Nanobody substitutions against an Spx/MgsR family regulator

The target is a transcriptional regulator of the Spx/MgsR family.

Target sequence: MIKVYGITTCGSVKKALSFFKAKVIPYSFVDLKTTQISEETLEEWLSKQPLLRLFNTKGTKFKTLNLSKELSDEAKKEWLLKEQLLFKRPIVECEDGALLVGFDEELYLRTFSS

Starting nanobody, numbered sequentially along the chain: QVQLVESGGGLVQPGGSLRLSCAASGFTHSLFALGWFRQDPGKEREFVAALRWSDGSTAYADSVKGRFTISRDNAKNTLYLQMNNPKPEDTAVYYCARSLLFSSGMNAERVRYWGQGTQVTVSS

All structures and outcomes here are computed predictions, not measurements.

The first design makes the substitution H29→N in the binder's CDR1, where the histidine hydrogen-bonds to target E43 and rests against L46 and S47. Predicted affinity is lower than for the starting nanobody, which remains the baseline. No reliable pose emerges, but the smaller asparagine may cover this helical surface less well than the ring.

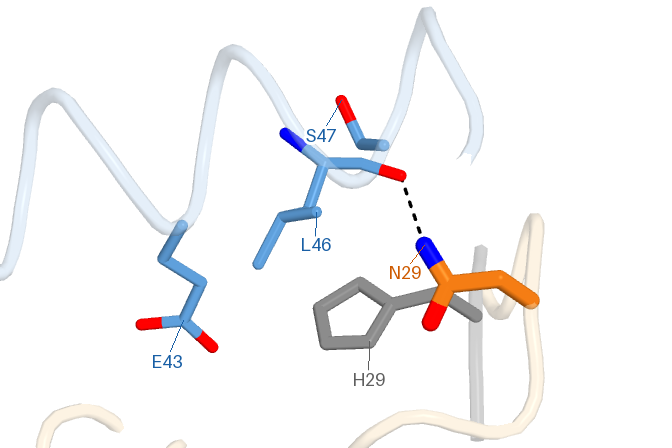
H29→N beside target E43, L46 and S47, with the old side chain gray, the new one orange and target residues blue. Dashes in these pictures mark polar contacts in a single prediction; the text follows the consensus of the predictions, so the two can differ.

Next comes R52→A + R112→K. In CDR2, R52 only grazes target E74, while R112 in CDR3 forms a salt bridge with target E40. The pair is expected to reduce affinity sharply, and the binder cannot be placed with confidence. Lysine keeps the charge but lacks arginine's broad hydrogen-bonding group, which may matter, although either substitution could be responsible.

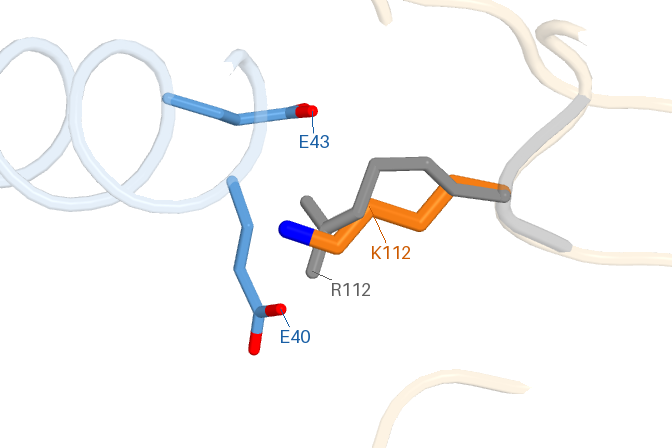
R112→K, laid onto the baseline pose, near target E40 and E43.

L101→R replaces a CDR3 leucine that lies against target K77. Predicted affinity is much lower. The new contacts are uncertain, but a plausible cost is putting a positive charge beside a lysine where there was nonpolar packing.

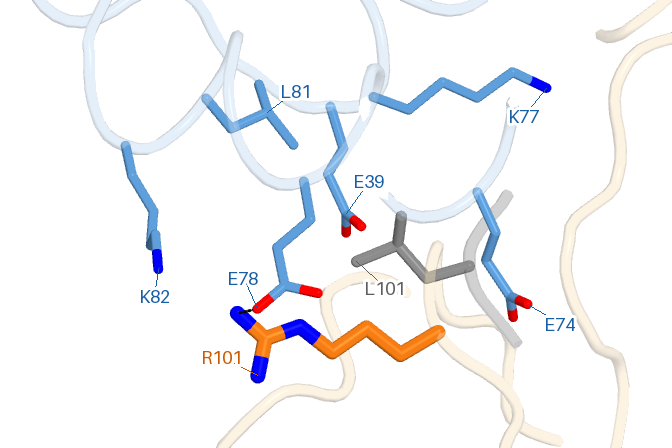
L101→R among target E39, E74, K77, E78 and L81.

F102→L + R112→K changes a CDR3 residue whose backbone hydrogen-bonds to target E74, along with the arginine paired with target E40. The predicted effect is negative, with no dependable pose. Leucine can in principle make the same backbone bond, so suspicion falls on the lysine, though loss of the aromatic ring may also count.

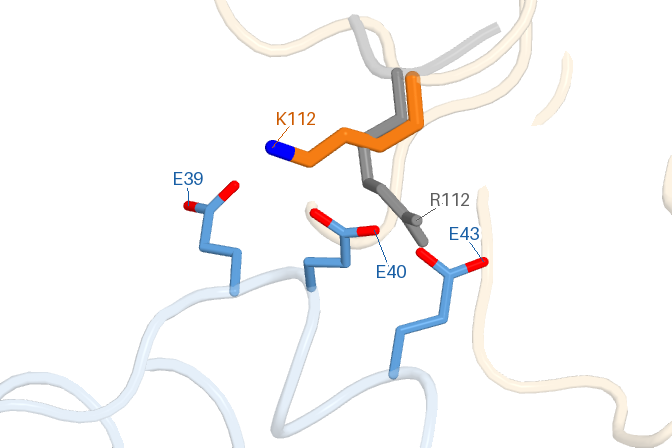
R112→K near target E39, E40 and E43.

H29→N + F32→Y alters CDR1 at the histidine bonded to target E43 and at a phenylalanine that just brushes target K77. Predicted affinity is lower, and the geometry is unresolved. The result resembles that of H29→N alone, so the tyrosine offers no evident rescue.

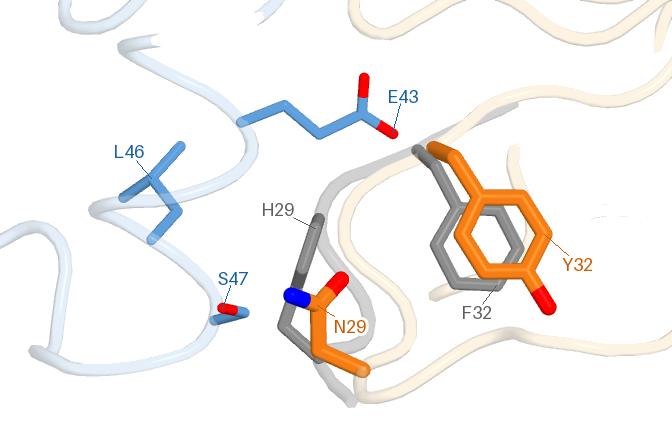
H29→N + F32→Y with target E43, L46 and S47.

In S103→I + R112→K, the CDR3 serine has only marginal contact with target E78, and the arginine is again the partner of target E40. The predicted effect is strongly negative, and no trustworthy pose shows why. Every design carrying K112 has lost ground, which suggests a preference for arginine, but that substitution is never tested alone.

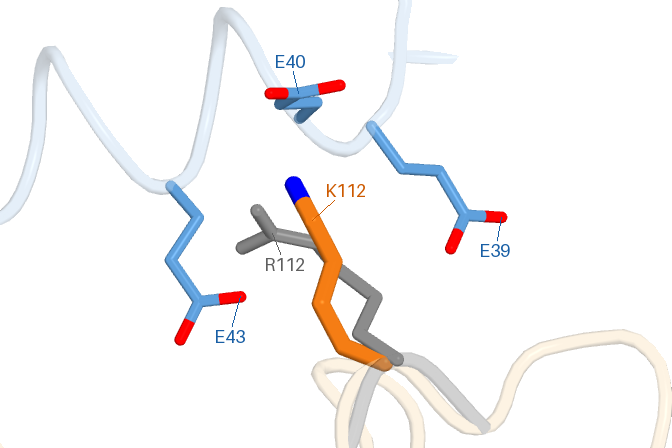
R112→K, superposed on the baseline pose, with target E39, E40 and E43.

R52→N + R110→G exchanges the arginine skimming target E74 and a CDR3 arginine salt-bridged to target E39. This is expected to reduce affinity greatly. The binder's placement is uncertain, but glycine cannot make that bridge, and shedding positive charge probably suits this acidic surface poorly.

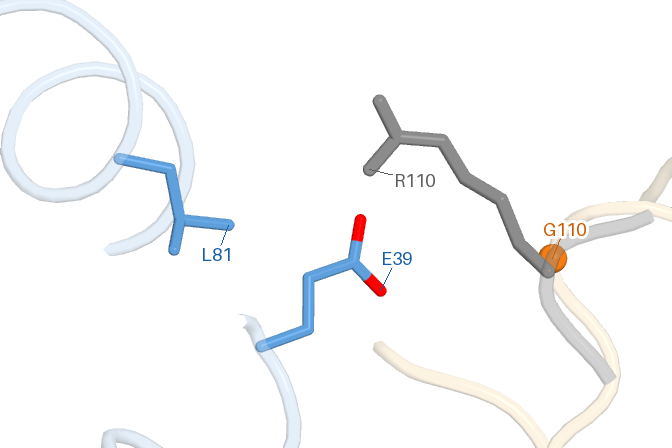
R110→G, laid onto the baseline pose, near target E39 and L81.

M106→Y changes a CDR3 residue with no persistent target contact. Predicted affinity is essentially unchanged, and the baseline keeps its methionine. The tyrosine does not engage the target either, but contacts shift elsewhere. Binder F32, L100 and L101 gain packing on target E43, E39 and E74, respectively, while binder T28 leaves target S47, and H29 loses its bond to target E43 and its packing on L46. These shifts may simply cancel.

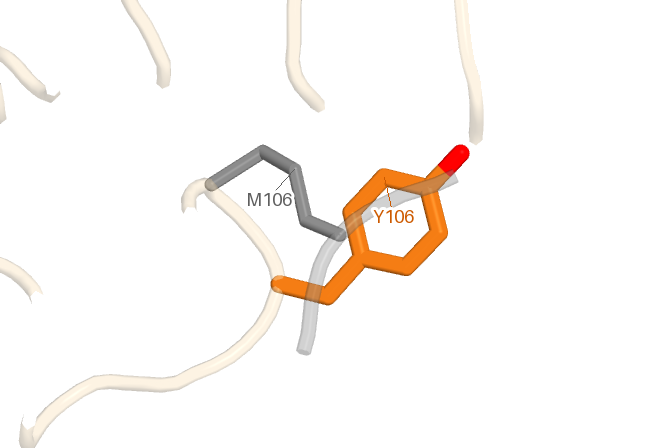
M106→Y, with no target residue close enough to draw.

H29→V + L100→H replaces the histidine bonded to target E43 and a CDR3 leucine that nestles against target L42, E43 and K77, its backbone bonded to K77. Predicted affinity is far lower, with no well-defined pose. Valine cannot form the histidine's side-chain hydrogen bond, and a polar ring may fit the leucine's site badly, but the effects cannot be separated.

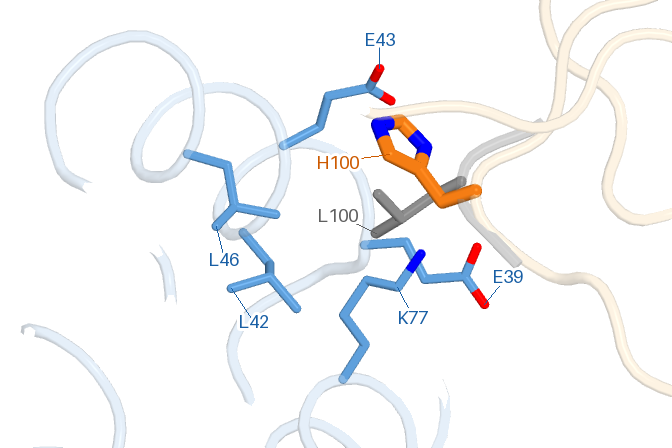
L100→H, superposed on the baseline pose, among target L42, E43, L46 and K77.

L100→R alone changes that same leucine between target L42, E43 and K77. The predicted effect is large and negative. Although the new contacts cannot be read reliably, the nearby glutamates evidently do not make a positive charge welcome everywhere. This site seems to need nonpolar packing, consistent with the histidine result.

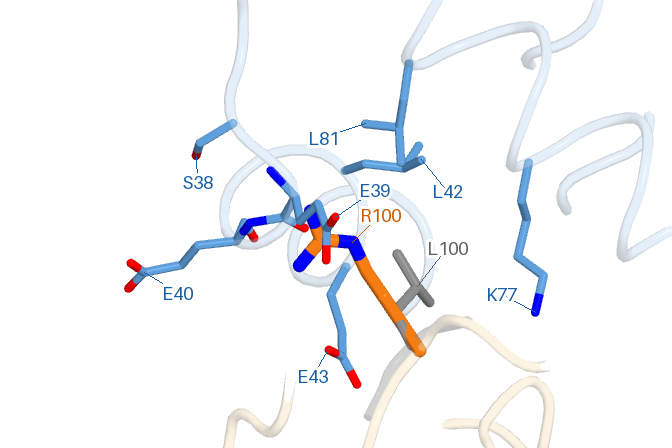
L100→R among target E39, L42, E43 and K77.

R52→A + G105→L shortens the arginine at the edge of target E74 and adds a side chain to a CDR3 glycine with no regular target contact. Predicted affinity is much higher, and this design becomes the baseline. A52 now packs against target E74, while L105 makes no lasting contact. The backbones of binder L100 and L101 gain hydrogen bonds to target E39, and L100 packs against it too. Perhaps the smaller alanine allows a closer approach, or leucine biases the loop toward a useful shape. Neither earns the credit alone, and R52→A fared very differently alongside R112→K.

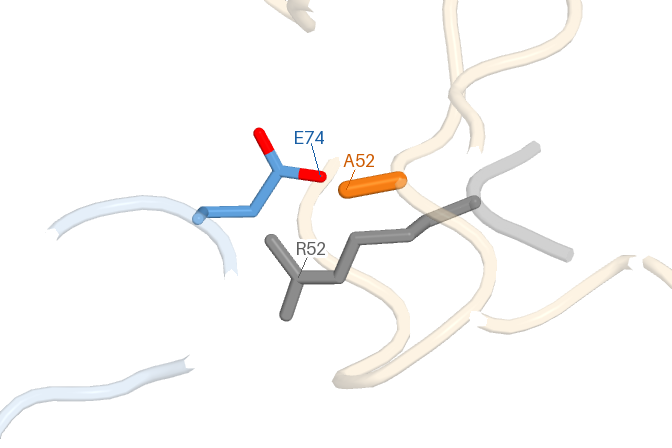
R52→A beside target E74.

On this baseline, L101→Y + Y113→H changes the leucine now lying against target E39, K77 and E78, plus a CDR3 tyrosine that scarcely reaches target E43. The pair is expected to reduce affinity substantially and yields no reliable pose. A bulky ring at 101 may crowd the loop, though H113 could contribute.

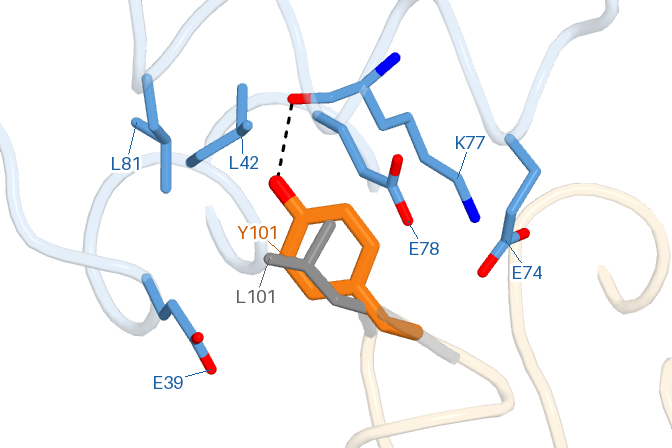
L101→Y among target E39, E74, K77, E78 and L81.

L101→V trims the same leucine, whose backbone bonds to target E39. Predicted affinity is lower. Valine still touches target E39 and E78 but loses K77 and the backbone bond, and neighboring binder L100 loses its hold on E39 as well. Nonpolar character alone seems insufficient: with the arginine and tyrosine results, this points to leucine's particular length and shape.

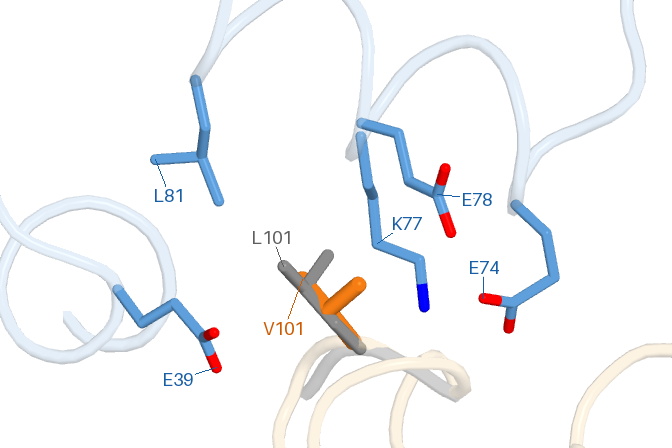
L101→V near target E39, K77 and E78.

H29→N is now made on the current baseline, where the histidine has no stable target contact. The predicted effect is positive, and the substitution joins A52 and L105 in the baseline. N29 hydrogen-bonds to the backbone of target L46. The likely reason for the reversal is context: in the starting nanobody the histidine had contacts to lose, whereas here asparagine adds a bond at little cost.

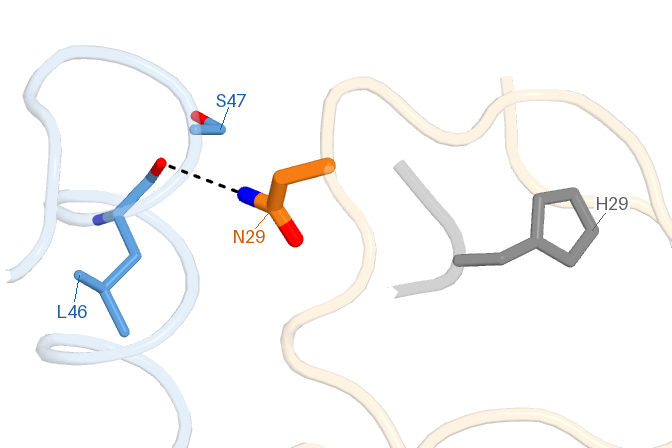
H29→N near target L46 and S47, with the old binder laid onto the new pose.

L31→R + S103→G replaces a CDR1 leucine that sits against target L46, L51 and D73, its backbone bonded to K77, and the serine that now hydrogen-bonds to target E78. Predicted affinity is far lower, and the pose is uncertain. Arginine plausibly disrupts a nonpolar patch, while glycine removes a hydroxyl and may loosen CDR3.

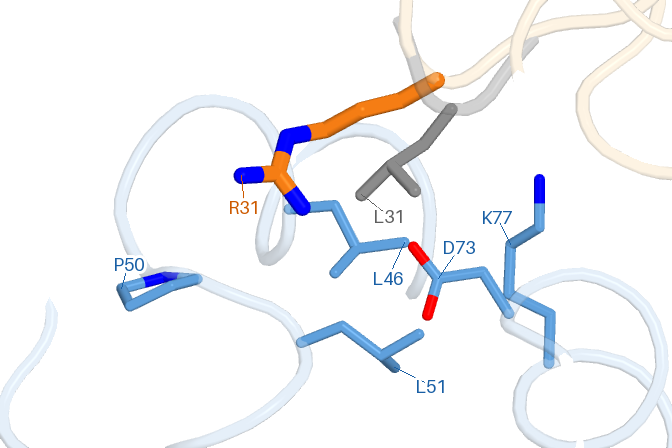
L31→R among target L46, L51, D73 and K77.

S99→K + R112→S changes a CDR3 serine in glancing contact with target E39 and the arginine that now lies along target E40 and salt-bridges to E43. The predicted effect is strongly negative. K99 packs against target E39, but S112 holds no steady contact. A positive charge at 99 apparently cannot replace the arginine's interactions, and it may carry a cost of its own.

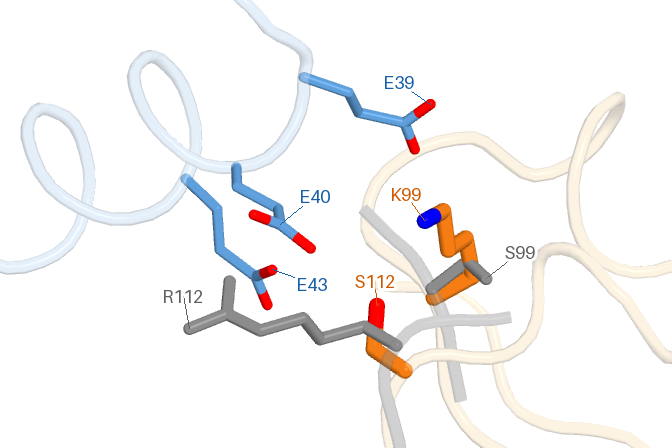
S99→K + R112→S with target E39, E40 and E43.

The best design overall is H29→N + R52→A + G105→L, with a confidently modelled interface and much higher predicted affinity than the starting nanobody.

Final sequence: QVQLVESGGGLVQPGGSLRLSCAASGFTNSLFALGWFRQDPGKEREFVAALAWSDGSTAYADSVKGRFTISRDNAKNTLYLQMNNPKPEDTAVYYCARSLLFSSLMNAERVRYWGQGTQVTVSS

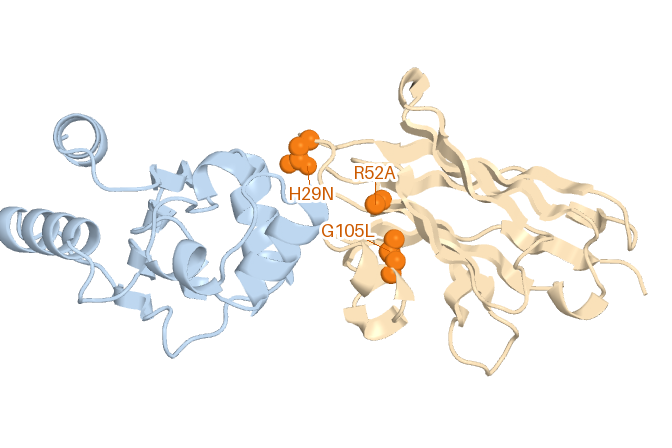
The final complex, with the target pale blue, the binder pale orange and side chains that differ from the start as orange spheres.

The predictions favor a binder that sets leucines against this target's helices and meets its glutamates with arginines. Binder L31 covers target L46, L51 and D73, L100 lies against target E39, L42, E43, L46 and K77, and L101 spans target E39, K77 and E78. Binder R98 and R112 pair with target E43, and R110 with target E39. Hydrogen bonds secure CDR3, from the backbone of residues 100 to 102 to target E39, K77 and E74, and from binder S103 and S104 to target E78 and E39, respectively.

Around that core, the predictions favor binder A52 together with L105 and, in that setting, asparagine at 29. They argue against arginine at 100 or 101 and a shorter side chain at 101. On the less direct evidence of paired substitutions, they also disfavor arginine at 31, rings at 100 or 101, and giving up the arginine at 110 or 112, even for lysine at 112.